Questions on a nanobody binder for a Terrabacteria degradation protein

The target is a degradation protein from the Terrabacteria group, and the sequence used here may be only one domain of it.

Target sequence: MMGQAVDTRSLPVMPFGPFTLRPFAGDQLMLVRVEAPAGAKTPAHAHPHEQMCLVISGRLRFRIGDEERVLGPFEAIHIPSGMEHEAEALEAVVFYDIFHPVREDYLERLAASDECA

The binder is a nanobody (VHH) of 125 residues, numbered sequentially along the chain.

Starting nanobody: QVQLVESGGGSVQAGGSLRLSCAASGTTSKINVYGWFRQAPGKEREGVAALRRDTGSTYYADSVKGRFTVSLDNAKNTVYLQMNSLKPEDTALYYCAATHFYDAPPDDPSQYDYWGQGTQVTVSA

Folding the sequences together gives this model.
Amino acid sequence: MMGQAVDTRSLPVMPFGPFTLRPFAGDQLMLVRVEAPAGAKTPAHAHPHEQMCLVISGRLRFRIGDEERVLGPFEAIHIPSGMEHEAEALEAVVFYDIFHPVREDYLERLAASDECA
Amino acid sequence: QVQLVESGGGSVQAGGSLRLSCAASGTTSKINVYGWFRQAPGKEREGVAALRRDTGSTYYADSVKGRFTVSLDNAKNTVYLQMNSLKPEDTALYYCAATHFYDAPPDDPSQYDYWGQGTQVTVSA
């Protein structure tokens, strides 16, 4: 089967509070375009999925365990499987999250949003 | 689909203890977060405690921290809320909730997909 190509800016939205998520899932990997305004925060959370985050624009603060990092454009961070983390947009941000394996919870929420729309 | 059934509620005098149980059935392997919520008459539903199934991480509201303990028996698909040193302010209808969504804020009821019918806890002065 040939690979699928998309414009990630055009993918369906999975809303999560002030965050706009646009997931693109392969078989084993998921790429998620994320947009958020200044001040948007995630809760502290953990998941078995290994994650990387790549900032495209703006500034994004991460806390992983007891350590804190601020990412600007083209900077990335690795979040190991099971590590508790949280993020805050210090400015309006665009960033991509990459997960292995696929975030099935995201796909379910995306499908449920379409049913309720 | 998931069904949640709470039990263990009742009446107790201040300083007493109760243990709530929430039995989960259905597609419970997909549940990633269990939460306990409560609602007193005339008040909004508030988060009390939560537990992440895969990490065992817990959340407690400030008002119950140190007095309440949430735990999970994976073999029985049953989540518990041990409530010690109960106060009249703890009087409420207590709900068990669950979600597949890993990113759910533990105290945000809008992010939980499945809900029990609730069990009443009444604490006398």
């Amino acid at each position: 089967m040939m690979g699928q190509a998309v414009d990630t800016r055009s993918l369906p939205v999975m809303p999560f509070g002030p965050f706009t998520l646009r997931p693109f899932a392969g078989d084993q990997l998921m790429l998620v375009r994320v947009e958020a305004p200044a001040g948007a925060k995630t809760p502290a959370h953990a998941h078995p999925h290994e994650q990387m985050c790549l900032v495209i624009s703006g500034r994004l603060r991460f806390r992983i365990g007891d350590e804190e990092r601020v990412l600007g454009p083209f900077e990335a961070i690795h979040i190991p499987s099971g590590m508790e983390h949280e993020a805050e947009a210090l400015e309006a941000v665009v960033f991509y999250d990459i997960f292995h394996p696929v975030r099935e919870d995201y796909l379910e929420r995306l499908a449920a949003s379409d049913e309720c729309a | 689909q998931v069904q949640l059934v709470e039990s263990g509620g009742g009446s107790v005098q201040a300083g007493g203890s109760l243990r709530l149980s929430c039995a989960a059935s259905g597609t419970t392997s997909k549940i990633n977060v269990y939460g306990w919520f409560r609602q007193a008459p005339g008040k909004e539903r508030e988060g009390v405690a939560a537990l992440r199934r895969d990490t065992g991480s817990t959340y407690y509201a400030d008002s119950v921290k140190g007095r309440f303990t949430v735990s999970l028996d994976n073999a029985k698909n049953t989540v518990y809320l041990q409530m010690n040193s109960l106060k009249p302010e703890d009087t409420a209808l207590y709900y068990c909730a669950a979600t597949h969504f890993y990113d759910a804020p533990p105290d945000d009821p809008s992010q939980y997909d499945y809900w029990g019918q609730g069990t009443q806890v009444t604490v006398s002065a």

The site on the target brings together three kinds of surface. Strand residues Pro15, Phe16 and Phe19 offer nonpolar area. Loops supply Pro43, Ala44, His45, Ala46, His47, Pro48 and His49, as well as Arg103. A helix adds Glu104, Asp105, Tyr106, Glu108 and Arg109, so acidic and basic groups lie close together. The nanobody meets this site with CDR2 and, above all, CDR3. All structures and binding outcomes here are computed predictions; none has been measured.

Each variant below is compared with the template, meaning the best design so far.

1. What happens when Asp103 of the binder, in CDR3, becomes methionine (D103M)?
Result: The variant is inferior by the score, and the template stays. In the template, Asp103 forms a salt bridge with target Arg103, hydrogen bonds to His45 and Tyr106, and touches Phe16. No reliable pose emerges for Met103, so its contacts are unknown. A likely reason is that methionine has no charge to pair with the arginine.

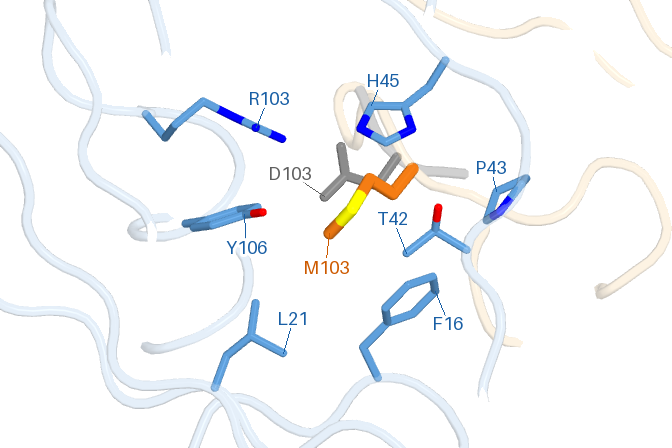
D103M, with the old side chain in gray, the new one in orange and target residues including Phe16, His45, Arg103 and Tyr106 in blue. Each close-up shows one of several predicted models, with close polar atoms joined by dashes; the discussion ignores those that don't recur across predictions.

2. Does a hydroxyl group help at binder position 101, in CDR3, where phenylalanine becomes tyrosine (F101Y)?
Result: Computed binding goes down sharply, and the template is kept. Phe101 lies against target Met14, Phe16, Tyr106 and Arg109. The model does not place Tyr101 with confidence. Tyrosine keeps the aromatic ring and adds only a hydroxyl, so the known contacts do not explain so large a loss.

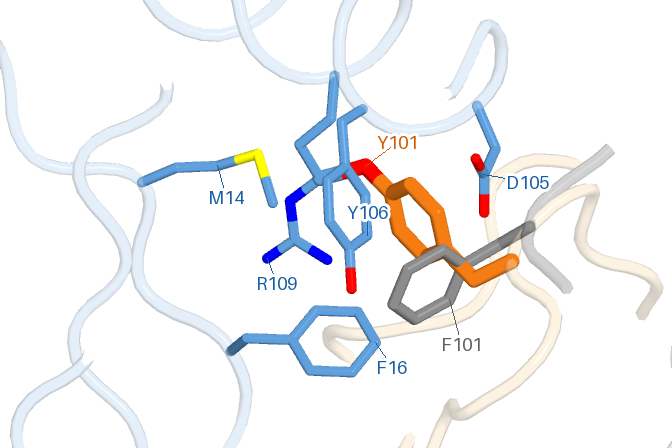
F101Y beside target residues Met14, Phe16, Asp105, Tyr106 and Arg109.

3. Can a small side chain serve at binder position 52, in CDR2, where arginine becomes serine (R52S)?
Result: The variant is far less likely to bind, by the model, so the template is unchanged. The side chain of Arg52 hydrogen-bonds to the backbone of target Ala44 and rests on His45. Ser52 has no dependable predicted position. Serine is much shorter, and probably cannot cover the same ground.

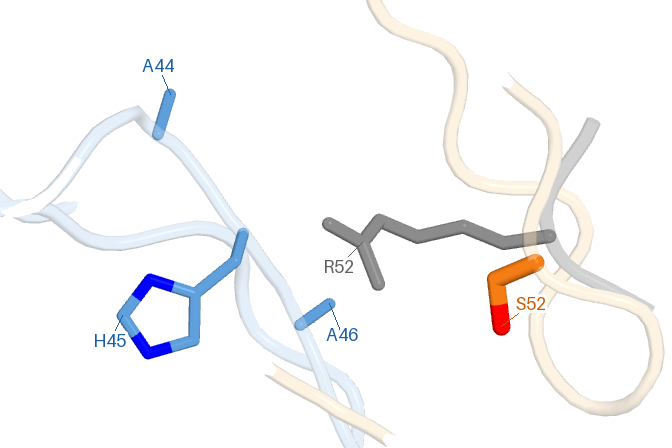
R52S near target residues Ala44, His45 and Ala46.

4. What if CDR2 changes at two places, with Arg52 becoming tyrosine and Asp54 becoming arginine (R52Y, D54R)?
Result: This variant is superior by the score and becomes the template. Arg52 gives up its contacts with target Ala44 and His45, while Tyr52 settles on Pro43. Residue 54 makes only marginal contact before and after, near His47 and Pro48. Elsewhere, binder Thr55 gains contacts with His45, Ala46 and Glu84, while His100 loses its packing on the helix. An aromatic ring suits a proline surface, which may help, but the two substitutions come together and their shares cannot be separated.

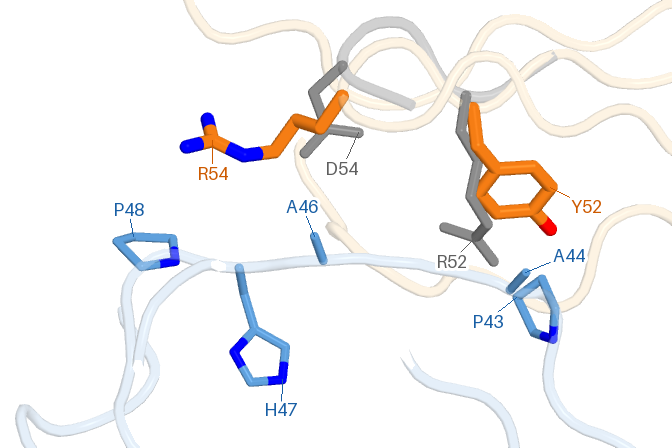
R52Y and D54R, with the old binder laid onto the new pose, near target residues Pro43, Ala44, Ala46, His47 and Pro48.

5. Starting from the Tyr52/Arg54 template, what do two CDR3 substitutions do when Tyr102 becomes lysine and Gln111 becomes threonine (Y102K, Q111T)?
Result: Computed binding falls a long way, and the template stays. Tyr102 packs across target His47, Pro48, His49, Glu104 and Asp105, and hydrogen-bonds to Glu104. Gln111 touches Phe16 and hydrogen-bonds to Arg109 and to the backbone of Pro15. Neither new residue is placed reliably. Lysine lacks the aromatic ring, a plausible cause, though this pair alone cannot say which substitution does the harm.

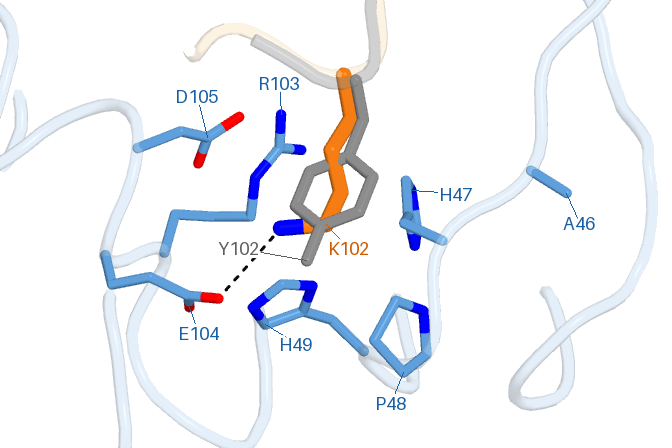
Y102K near target residues including His47, Pro48, His49, Glu104 and Asp105.

6. Is the hydroxyl of Ser57, in CDR2, needed, or will alanine do (S57A)?
Result: The model sees almost no difference, and the template is retained. Ser57 hydrogen-bonds to target Glu84 and to the backbone of Ala44. Ala57 can make neither bond and simply rests against Ala44. These hydrogen bonds seem to contribute little to the predicted binding.

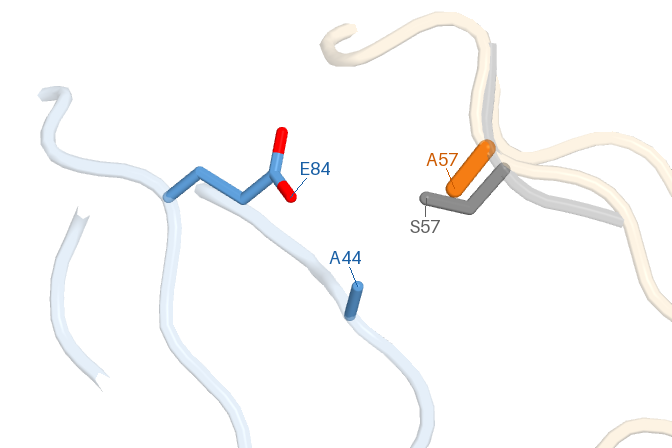
S57A beside target residues Ala44 and Glu84.

7. How does F101Y fare on the current template when Ser110, also in CDR3, becomes aspartate (F101Y, S110D)?
Result: The score is essentially level, so the template is not replaced. Tyr101 keeps all the packing of Phe101, on target Met14, Phe16, Asp105, Tyr106 and Arg109, and adds a hydrogen bond to Arg109. Residue 110 still bonds to Arg109 through its own backbone, which a side-chain change can leave intact. The extra hydrogen bond brings no visible gain, and the pairing hides what each substitution does alone.

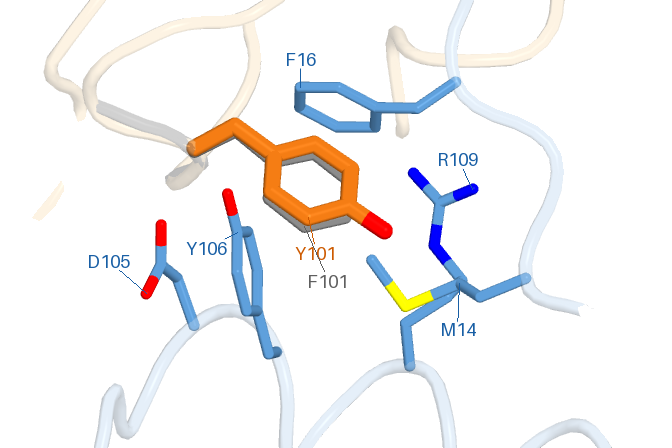
F101Y, from the paired variant, near target residues Met14, Phe16, Asp105, Tyr106 and Arg109.

8. What follows when Pro105, in CDR3, becomes methionine (P105M)?
Result: The variant is more likely to bind, by the model, and it becomes the template. Pro105 touches only target Phe16 and Gly17, whereas Met105 packs on Phe16, Pro18, Phe19 and Pro43. This comes despite losses elsewhere: Phe101 leaves Met14, and the side chain of Gln111 drops its hydrogen bonds to Arg109 and the backbone of Pro15. The longer nonpolar side chain probably covers more of this nonpolar patch.

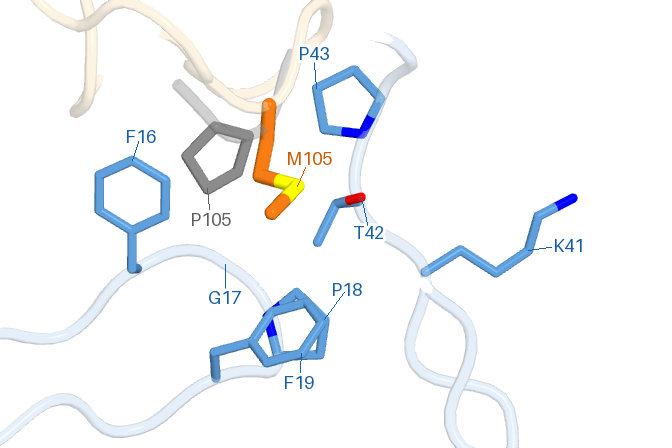
P105M among target residues Phe16, Gly17, Pro18, Phe19, Lys41, Thr42 and Pro43.

9. With Met105 now in the template, how do arginine at 102 and glutamate at 111 perform (Y102R, Q111E)?
Result: The variant is far inferior by the score, and the template holds. Tyr102 again spans target His47, Pro48, His49, Glu104 and Asp105, while Gln111 touches Phe16 and bonds to Arg109 through its backbone. The model offers no trustworthy pose for either replacement. Losing the aromatic ring may again matter, but the two effects are not separated.

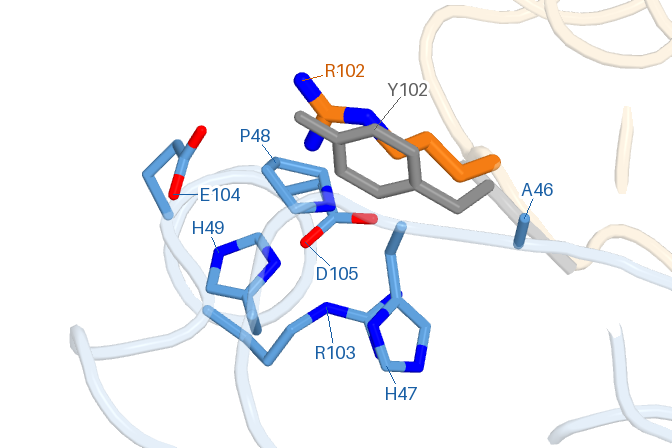
Y102R near target residues including His47, Pro48, His49, Arg103 and Glu104.

10. Can a nonpolar side chain of modest size replace Asp103 (D103L)?
Result: Computed binding drops steeply, leaving the template in place. Asp103 has its salt bridge with target Arg103 and a hydrogen bond to Tyr106, although it also sits near the like-charged Asp105. Leu103 has no confident placement. Like methionine, leucine cannot supply the negative charge, the likeliest reason for the loss.

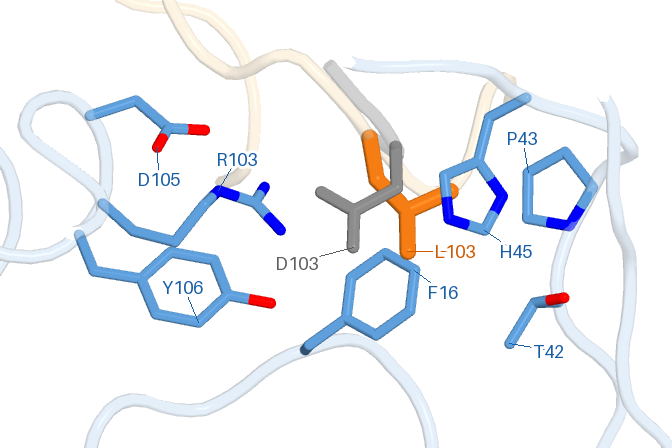
D103L near target residues Phe16, His45, Arg103, Asp105 and Tyr106.

11. Does position 101 need an aromatic ring, or can isoleucine stand in (F101I)?
Result: The two are nearly equal by the score, and the template remains. Ile101 keeps contact with target Phe16 and Arg109 but loses Asp105 and Tyr106. A salt bridge between binder Lys30 and target Glu108 also disappears. Isoleucine is still nonpolar, which may be enough to hold the score here.

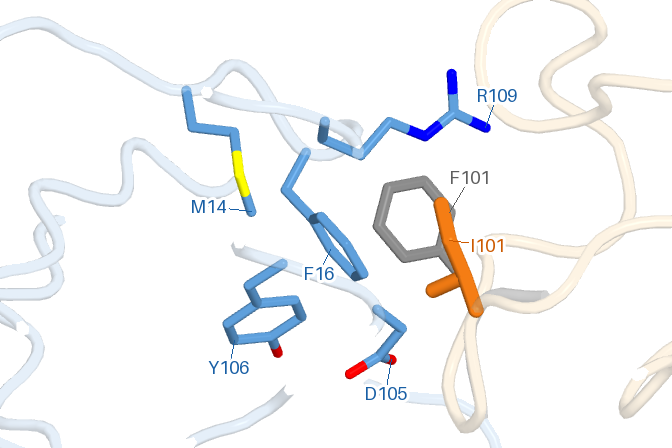
F101I beside target residues Met14, Phe16, Asp105, Tyr106 and Arg109.

12. What if position 103 keeps its charge but gains length, as aspartate becomes glutamate (D103E)?
Result: Predicted binding hardly moves, so the template carries on. Glu103 preserves the salt bridge with target Arg103, the hydrogen bond to Tyr106 and the packing on Phe16 and His45. Nearby contacts of Phe101, Tyr102 and Met105 shift slightly. The retained negative charge probably explains why this substitution is tolerated.

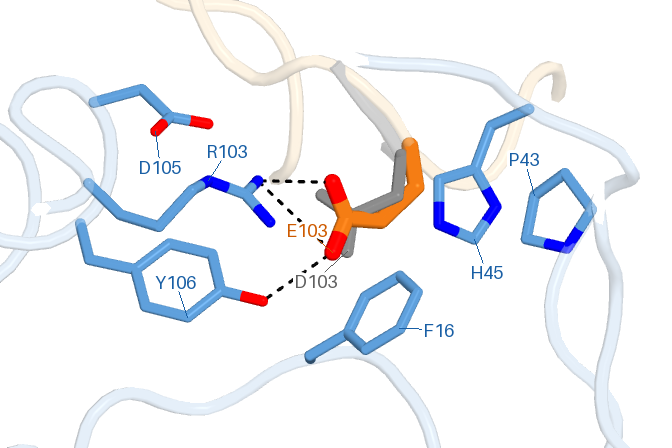
D103E near target residues Phe16, Pro43, His45, Arg103, Asp105 and Tyr106.

13. What does F101I do when Gln111 also becomes arginine (F101I, Q111R)?
Result: The variant is far less likely to bind, by the model, and the template stays. Ile101 makes the same contacts as in F101I alone, which leaves the score level, so the added Q111R accounts for the fall in this pairing. Arg111 still touches target Phe16 and hydrogen-bonds to the backbone of Pro15, but it now lies close to Arg109. Repulsion between the two positive charges is a likely cause.

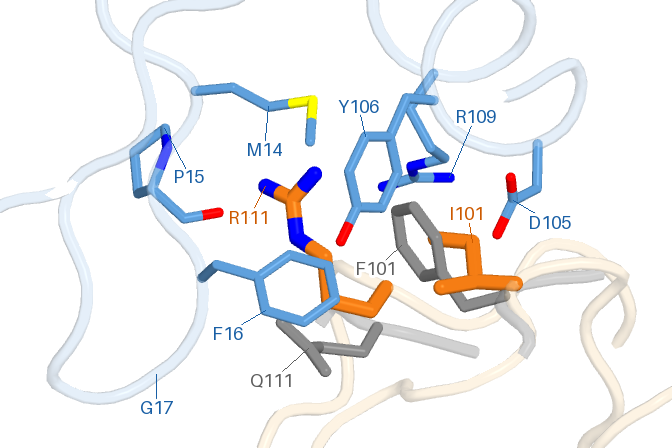
F101I and Q111R among target residues including Pro15, Phe16, Tyr106 and Arg109.

14. Is the shape of Asp103 enough without its charge, as in asparagine (D103N)?
Result: Computed binding goes down by a large margin, and the template is untouched. Asparagine is close to aspartate in size and still polar, but it is neutral, so it cannot form the salt bridge with target Arg103. No firm pose is available for it. The missing charge is the simplest explanation.

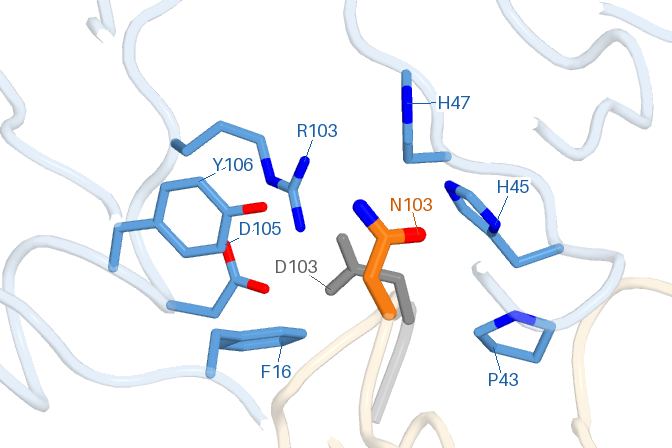
D103N, laid onto the earlier design's pose, near target residues including His45, Arg103, Asp105 and Tyr106.

15. What happens when Tyr102 alone becomes leucine (Y102L)?
Result: The variant is much inferior by the score, and the template is kept. Here position 102 is tested by itself. Tyr102 packs on target His47, Pro48, His49, Glu104 and Asp105, and hydrogen-bonds to Glu104. Leu102 cannot be placed confidently. It has neither the aromatic ring nor the hydroxyl, and one or both probably matter.

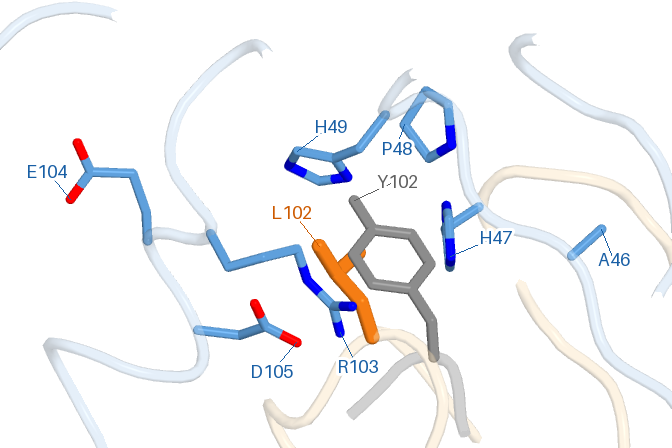
Y102L near target residues including His47, Pro48, His49, Glu104 and Asp105.

16. How does leucine compare with phenylalanine at position 101 (F101L)?
Result: The variant is superior by the score and becomes the template. Leu101 keeps every contact of Phe101, on target Phe16, Asp105, Tyr106 and Arg109, and binder Asp103 gains packing on Tyr106. Leucine is smaller but still nonpolar, which appears to suit this spot.

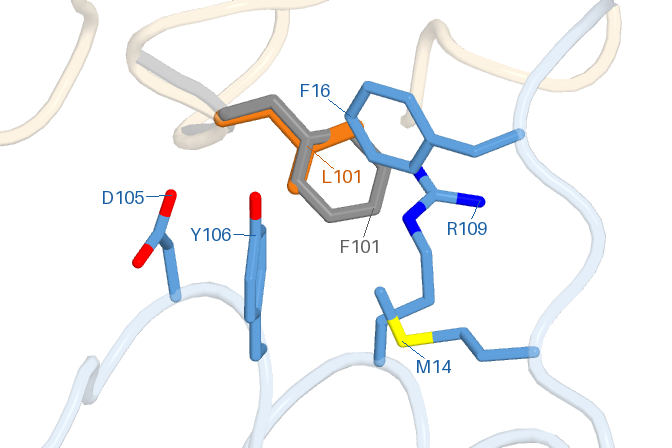
F101L beside target residues Met14, Phe16, Asp105, Tyr106 and Arg109.

The overall best is this last template, which carries R52Y, D54R, P105M and F101L. By the model it is far more likely to bind than the starting nanobody.

Final nanobody: QVQLVESGGGSVQAGGSLRLSCAASGTTSKINVYGWFRQAPGKEREGVAALYRRTGSTYYADSVKGRFTVSLDNAKNTVYLQMNSLKPEDTALYYCAATHLYDAMPDDPSQYDYWGQGTQVTVSA

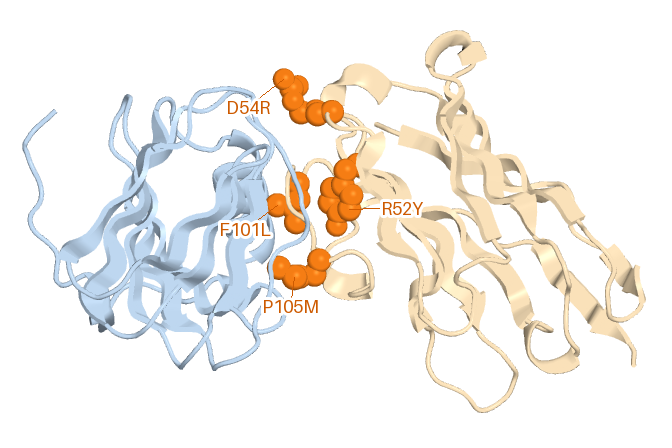
The whole final complex, with the target in pale blue, the binder in pale orange and the side chains that differ from the start as orange spheres.

What does this target want from a binder? The predictions favor a CDR3 that does most of the work. Position 103 needs a negative charge to pair with target Arg103: aspartate and glutamate score alike, while methionine, leucine and asparagine all lose. Position 102 favors tyrosine, lying over the histidine-proline loop and beside Glu104; leucine alone fails there, and lysine and arginine fail in pairs. Position 101 favors a nonpolar side chain, with leucine best, isoleucine level with phenylalanine, and tyrosine inconsistent between contexts. At 105, methionine covers the nonpolar patch around Phe16 and Phe19 better than proline. At 111, a positive charge near target Arg109 is best avoided, while threonine and glutamate remain unresolved because they were tried only alongside changes at 102.

In CDR2, serine at 52 is unfavorable, and tyrosine there looks good against Pro43, though only in company with D54R. The hydroxyl at 57 appears dispensable.